# Mutating an antibody Fv against a DJ-1/PfpI domain-containing protein

The target is a DJ-1/PfpI domain-containing protein from Bacteroidota.

Target sequence (residues written without a prefix): MSDYDAVFIPGGAWYPDNLRYDKDVIKFIRDFNQSGKLIAAICHAPVVLASADILKGRKLTGYWNIQVDLKNAGATVLEQPVVTDGNLITSRHPIDVADFSRAVEGRLRKK

Starting Fv (heavy chain H: and light chain L:, each numbered sequentially): VH: EVQLVESGGGLVQPGGSLRLSCAASGFTFSDHAMTWVRQAPGKGLEWIGYIFIEYGKTYYASWAKSRSTISRDTSKNTVYLQMGSLRAEDMAVYYCARLSDENLFVIDAWGQGTTVTVSS VL: AIRMTQSPSSFSASTGDRVTITCQASESFPFIESWYQQKPGKAPKLLIYYASNRASGVPSRFSGSGSGTDFTLTISSLQPEDFATYYCAQIDLSRDAQEVFGGGTKVEIK

Structure prediction before any mutation:
């Protein structure tokens, strides 16, 4: 945990779904969020954040098919390529990776 | 079952162009991104660019942007690489490869490669 | 931009040896790390993705680990079919998620 400046949760239909039920992963995400360090999640990956119960009152985006689940988890979901809300940067799909990458790089360069 | 077959390699002259094809089979082509990677003789792997098949969106390595075009034809399940202004440094085996739709940004299948020789 | 330094560039080993290959990134960015195997005259093959996950069909003697800027590939007991060149790879988020490969490690028979 303390060895990382940020965490990146990659998307895809299977990988985030496997991560979200792992209690060690969920605890790590909660602790990392509490530290205020960058959490970056793309595509389906925001479902891990929903399982970590850190989305209430937050702004974010994600893959179109999961956006309703993110709303039900208490997030304000924006339909845009990238959403930045404090330490949280989220994106919809790898086709938006240039916008996502710039936002992530911009946050890390502000150290 | 997943097959990626590159073609279009051969001998080209300096200043010339290459046009490579990659025929894909054994998977739902439009669900994936495809990438081109090259390897000069005795050297390591060098990424050229991606294409997201459904959307046609492309990304390129900085050195490749000015002289490379990646495209696809979804009716033929085929990805293409065009590169102009060839030099001796472009002599390489050119690989077509598939990005996973299950684990993003992971290359999970590679073609056999096609060889481009630049005369000199 | 991320630079990937792979060590060693080559070495000789015997069947049964434990082999460790390292890959060091120049920056600690949030990025995806993978390992590929390439035999002479053949295309690369995915071994490890997301630092530690074995790809389908990859024998359990292959393992990956790492954090921050330092990543390792370990072969617990080298087999004759493992003599090959190994490449690490990462995504450079500072450059539109470009794929960046290490220089390769050639494992040769002693």
């Amino acid at each position: 945990m303390s060895d990382y400046d940020a965490v990146f949760i990659p998307g895809g239909a299977w990988y985030p779904d496997n991560l979200r039920y792992d209690k060690d992963v969920i605890k790590f995400i909660r602790d990392f969020n509490q530290s205020g360090k960058l959490i970056a999640a793309i595509c389906h990956a925001p479902v891990v954040l929903a399982s970590a119960d850190i989305l209430k009152g937050r702004k974010l985006t994600g893959y179109w098919n999961i956006q309703v689940d993110l709303k039900n988890a208490g997030a304000t979901v924006l339909e845009q390529p990238v959403v930045t809300d404090g330490n949280l940067i989220t994106s919809r799909h790898p086709i938006d990776v240039a916008d996502f990458s710039r936002a992530v790089e911009g946050r890390l360069r502000k150290k | 079952e997943v097959q990626l077959v590159e073609s279009g390699g051969g001998l080209v002259q300096p200043g010339g162009s290459l046009r490579l094809s990659c025929a894909a089979s054994g998977f739902t082509f439009s669900d994936h991104a495809m990438t081109w990677v090259r390897q000069a003789p005795g050297k390591g792997l060098e990424w050229i660019g991606y294409i997201f098949i459904e959307y046609g969106k492309t990304y390129y390595a900085s050195w490749a942007k000015s002289r490379s075009t990646i495209s696809r034809d979804t009716s033929k399940n085929t990805v293409y690489l065009q590169m102009g202004s060839l030099r001796a440094e472009d002599m390489a085996v050119y690989y077509c490869a598939r990005l996973s739709d299950e684990n993003l940004f992971v290359i999970d299948a590679w073609g056999q490669g096609t060889t481009v020789t630049v005369s000199s | 931009a991320i630079r990937m330094t792979q060590s060693p560039s080559s070495f000789s080993a015997s069947t049964g040896d434990r082999v460790t290959i390292t890959c060091q990134a120049s920056e600690s960015f949030p990025f995806i790390e993978s390992w590929y195997q390439q035999k002479p005259g053949k295309a690369p093959k995915l071994l490890i993705y997301y630092a530690s996950n074995r790809a389908s069909g990859v024998p359990s003697r292959f393992s990956g680990s790492g954090s921050g800027t330092d990543f390792t590939l370990t072969i617990s007991s080298l087999q004759p079919e493992d003599f090959a060149t190994y490449y690490c790879a990462q995504i450079d988020l500072s450059r539109d998620a470009q794929e960046v490969f290490g220089g390769g490690t050639k494992v040769e028979i002693k």

All structures and binding effects are computed rather than measured, and they may be mistaken.

## 1. H:L104->W + H:F105->I

H:L104->W + H:F105->I ranks far worse than the starting design. Originally, H:L104 in CDR-H3 rests against G11, G12, C43 and P94, while H:F105 meets F8, P94 and V97. The mutant cannot be placed reliably on the target. Tryptophan may be too bulky beside the glycine loop, or isoleucine may be a poor substitute for the flat ring, but their effects cannot be separated.

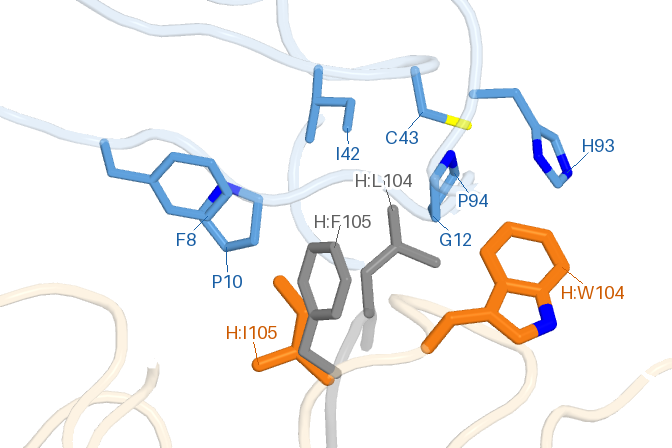
H:L104->W + H:F105->I near F8, G12, C43 and P94, with old side chains in gray, new ones in orange and target residues in blue. Here and below, any dashes link polar atoms that lie close in one sampled model; the discussion ignores those that don't recur across predictions.

## 2. L:L93->S + L:S94->E

L:L93->S + L:S94->E is predicted to impair binding severely. In the starting design, the backbone of L:L93 hydrogen-bonds to S101, and L:S94 just grazes E105. The mutant has no dependable pose. Plausible costs are the loss of a nonpolar side chain from CDR-L3 and a new negative charge near E105.

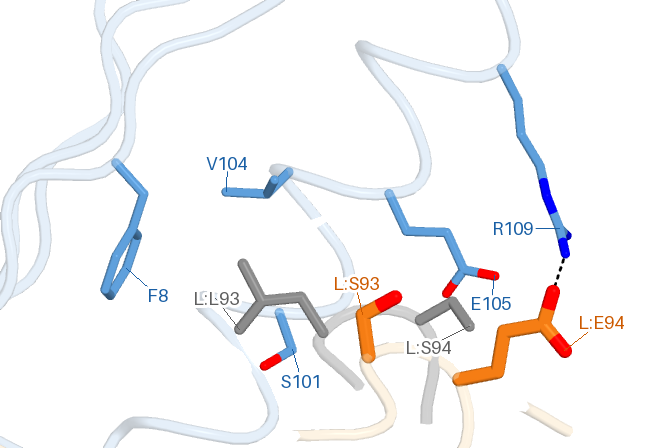
L:L93->S + L:S94->E with F8, S101, V104 and E105.

## 3. H:L104->E + L:D96->K

H:L104->E + L:D96->K ranks much worse, so the starting design stays. There, H:L104 lies among G11, G12, C43 and P94, and L:D96 touches A98. The mutant's placement is too uncertain to give new contacts. Burying glutamate in that uncharged patch would probably be costly, although the charge reversal in CDR-L3 could also contribute.

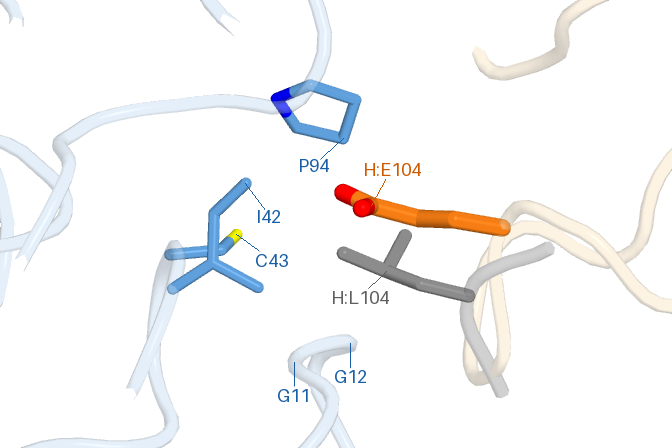
H:L104->E, laid onto the earlier design's pose, beside G11, G12, C43 and P94.

## 4. H:E102->I + L:L93->F

H:E102->I + L:L93->F is predicted to improve binding and becomes the best design so far. H:I102 touches W14, as the glutamate does. L:F93 keeps the backbone hydrogen bond to S101 and adds packing against F8 and F100. Nearby, L:F29 gains contact with F8 as H:F105 loses it.

An aromatic ring plausibly suits this cluster of phenylalanines, and isoleucine may suit the surface of W14 better than a charge does. Neither mutation can take the credit alone.

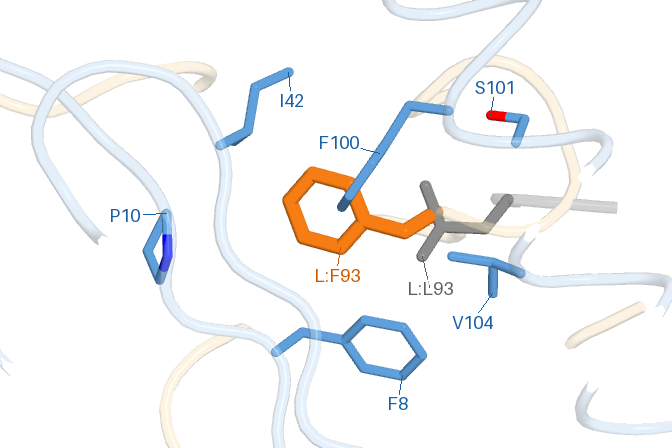
L:L93->F among F8, F100, S101 and V104.

## 5. H:N103->G

H:N103->G ranks better and is carried forward. The asparagine only brushes G11, W14 and Y15, whereas the glycine forms a backbone-to-backbone hydrogen bond with G11. H:K57 also gains a hydrogen bond to the I95 backbone. With no side chain and more torsional freedom, glycine probably lets CDR-H3 settle close against the target's own glycine loop.

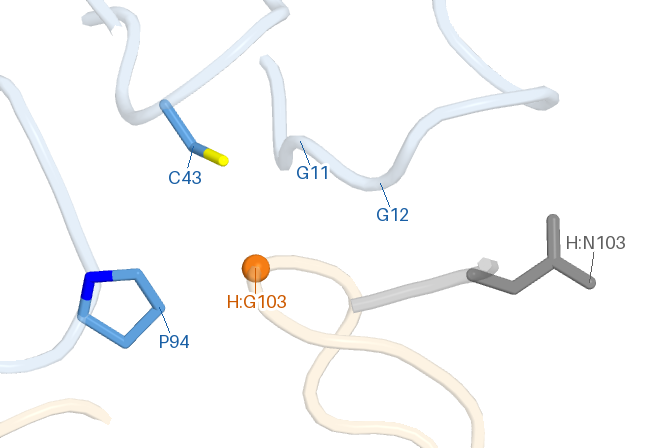
H:N103->G near G11, G12, C43 and P94, with the old binder laid onto the new pose.

## 6. L:P30->L

L:P30->L is predicted to improve binding and joins the best design so far. Both side chains contact Y4, V7 and F28, but leucine also pairs its backbone with those of A6 and F8. Proline lacks an amide hydrogen and restricts the chain's shape, so replacing it probably lets CDR-L1 lie along the target like an extra strand. Elsewhere, H:L104 gains contact with P10 and W14, while L:S28 loses its packing against Y4.

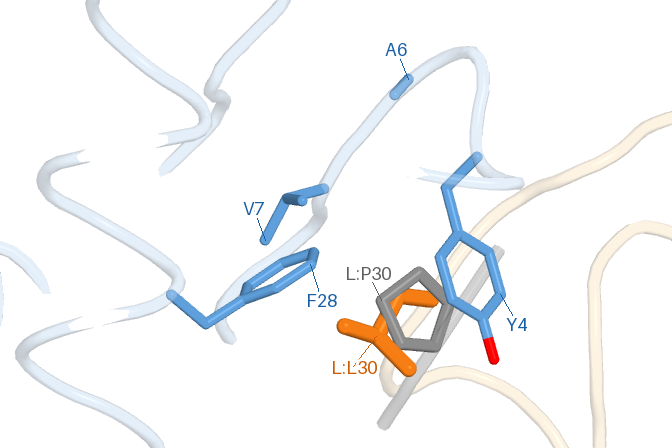
L:P30->L beside Y4, A6, V7 and F28.

## 7. L:S28->V + L:S94->N

L:S28->V + L:S94->N ranks far worse and is dropped. L:S28 hydrogen-bonds to the D3 backbone and pairs its own backbone with that of D5, but valine holds no stable contact here. L:N94 sits against E105 just as the serine does. The hydrogen bonds from H:D101 to A13 and from H:G103 to G11 also disappear, which suggests a shift that reaches across the interface.

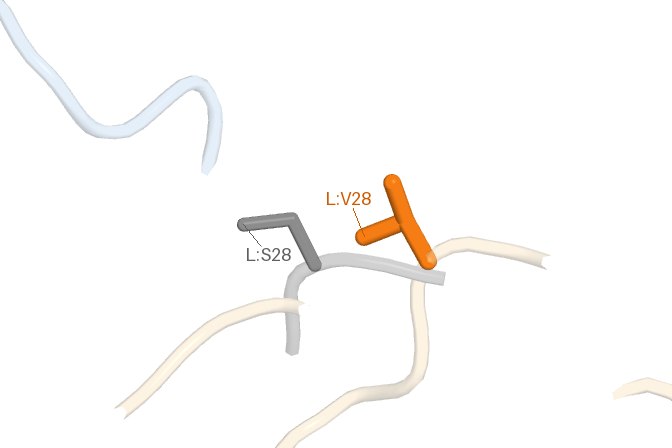
L:S28->V, with the old binder laid onto the new pose and no target residue near enough to draw.

## 8. H:I102->L

H:I102->L ranks about the same, and isoleucine stays. In the best design so far, H:I102 now lies against P94. Leucine makes the same contact, and H:F52 picks up I95. The site appears to accept either branching pattern in a nonpolar side chain of this size.

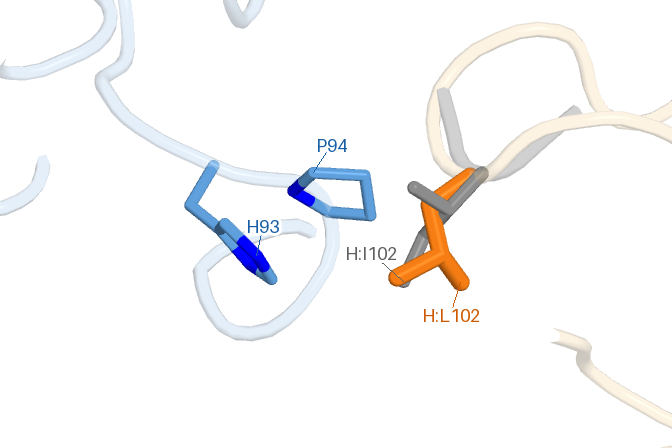
H:I102->L next to H93 and P94.

## 9. H:G56->D + L:F93->L

H:G56->D + L:F93->L is predicted to impair binding greatly and is not kept. L:L93 retains the F8 contact and the backbone hydrogen bond to S101, but it does not reach F100. Neither H:G56 nor H:D56 has a lasting contact with the target. Lost aromatic packing is the more visible explanation, though replacing a glycine could also strain CDR-H2.

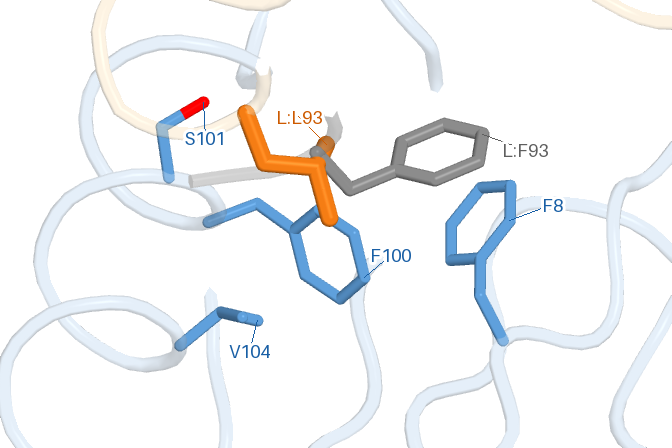
L:F93->L with F8, F100, S101 and V104.

## 10. L:S28->V

On its own, L:S28->V ranks worse, so serine remains. Valine leans on Y4 but gives up the hydrogen bonds to the D3 and D5 backbones, and CDR-H3 loses contacts with P10, A13 and W14. A small polar residue seems to fit this stretch better than a branched nonpolar one. The setback is smaller than in mutant 7, suggesting that L:S94->N adds to the cost there.

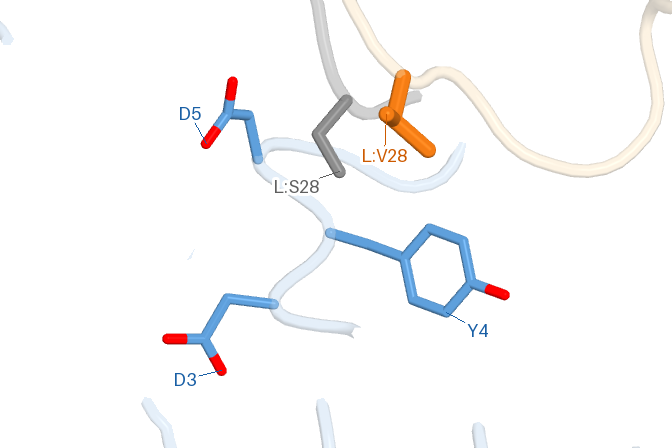
L:S28->V alongside D3, Y4 and D5.

## 11. L:F31->N

L:F31->N leaves predicted binding essentially unchanged, and phenylalanine is retained. The ring contacts V7, F8 and L19, while asparagine touches only F8. Its neighbours adjust, with L:F29 reaching D5 and L:I32 moving from F8 to P10. The contacts do not clearly explain why losing the ring is tolerated.

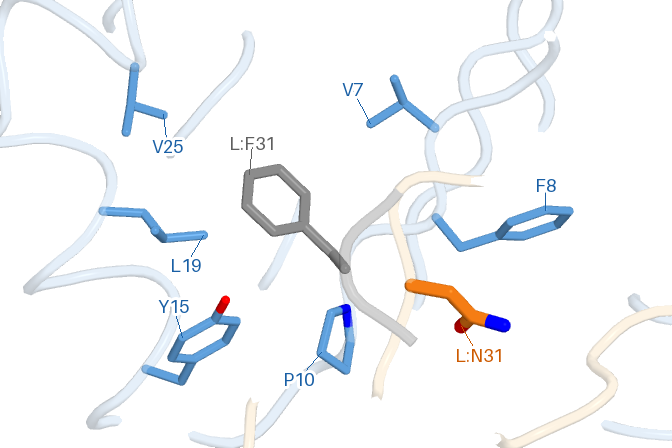
L:F31->N near V7, F8, P10 and L19.

## 12. H:Y59->F + H:L104->M

H:Y59->F + H:L104->M ranks better, and both mutations are carried forward. H:F59 loses the tyrosine's hydrogen bond to the I95 backbone, keeps V97 and adds A98. H:M104 keeps the leucine's contacts with W14 and Y15 but leaves P10, which L:F31 now touches. H:F52 gains I95.

Flexible methionine may fit the aromatic rings more easily, and phenylalanine may suit the nonpolar surface of V97 and A98. Either or both could account for the gain.

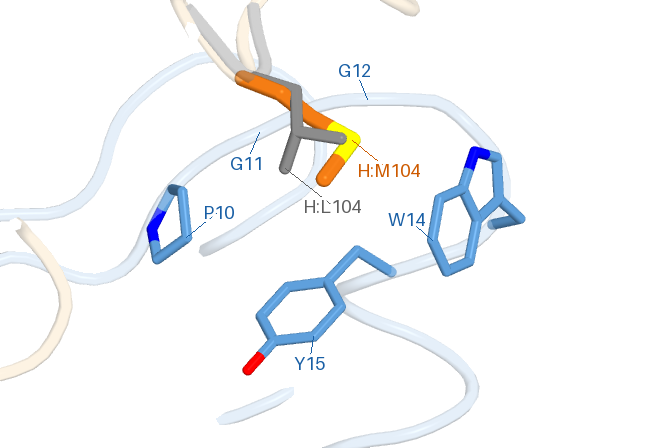
H:L104->M beside P10, W14 and Y15.

## 13. H:I102->E + L:F93->L

H:I102->E + L:F93->L, which reverses mutant 4, is predicted to impair binding sharply and is discarded. H:E102 trades packing against P94 for hydrogen bonds to H93 and the G12 backbone. L:L93 again misses F100, while L:F29 loses F8 and L:F31 loses P10 and L19. The new polar contacts apparently do not repay the lost packing. Together with mutant 9, this points to a role for L:F93, though neither isolates it.

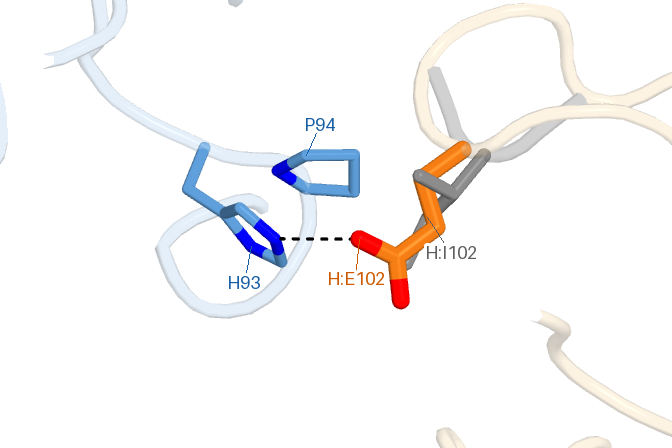
H:I102->E next to H93 and P94.

## 14. H:G103->A

H:G103->A ranks worse than the best design so far. The backbone hydrogen bond to G11 is lost, and alanine finds no stable contact. H:D101 lets go of G12 and A13, H:I102 leaves P94, and H:M104 gains G11, C43 and P94. Since asparagine also ranks below glycine, even a methyl group may be enough to disturb the loop's close approach.

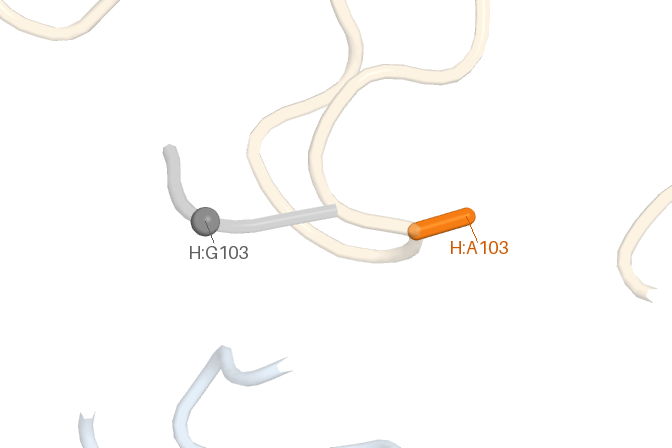
H:G103->A, with the old binder laid onto the new pose and no target residue within drawing range.

## 15. H:Y50->F + L:Y49->K

H:Y50->F + L:Y49->K ranks far worse and is set aside. Before the change, H:Y50 only skims V97, and the framework residue L:Y49 lies against Y15. No trustworthy pose emerges for the mutant. Replacing an aromatic partner of Y15 with a charge is a plausible cause, but the H:Y50 hydroxyl could also matter within the antibody.

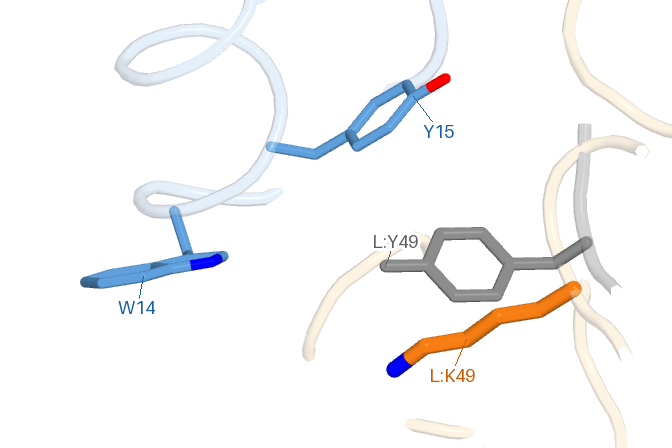
L:Y49->K near W14 and Y15.

## The best design and what the predictions favor

Mutant 12 is the best overall and ranks far better than the start, with a confidently predicted interface. It carries H:Y59->F + H:E102->I + H:N103->G + H:L104->M + L:P30->L + L:L93->F.

Final sequence: VH: EVQLVESGGGLVQPGGSLRLSCAASGFTFSDHAMTWVRQAPGKGLEWIGYIFIEYGKTFYASWAKSRSTISRDTSKNTVYLQMGSLRAEDMAVYYCARLSDIGMFVIDAWGQGTTVTVSS VL: AIRMTQSPSSFSASTGDRVTITCQASESFLFIESWYQQKPGKAPKLLIYYASNRASGVPSRFSGSGSGTDFTLTISSLQPEDFATYYCAQIDFSRDAQEVFGGGTKVEIK

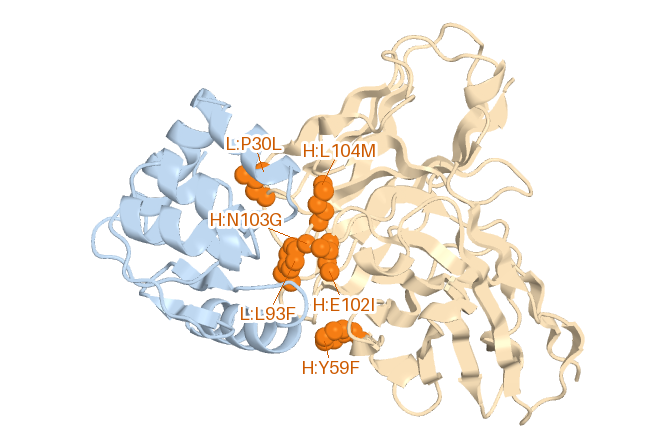
The whole final complex, with the target in pale blue, the binder in pale orange and side chains that differ from the start as orange spheres.

The predictions favor loops that can pair with the target's backbone, and single mutations support this most directly. In CDR-L1, small polar L:S28 and leucine rather than proline at L:30 allow hydrogen bonds along the stretch from D3 to F8. In CDR-H3, glycine at H:103 allows pairing with G11.

Around these anchors, they favor nonpolar packing: aromatic L:F93 against F8 and F100, isoleucine or leucine at H:102 against P94, H:M104 against W14 and Y15, and H:F59 against V97 and A98. These preferences rest mostly on paired mutations, as does the case for keeping H:F105, L:Y49 and L:S94. Position L:31 is more permissive and accepts asparagine.

The predictions argue against valine at L:28, proline at L:30, and alanine or asparagine at H:103. With less certainty about the individual cause, they also disfavor glutamate at H:102 or H:104, tryptophan at H:104, lysine at L:49, and smaller side chains at L:93.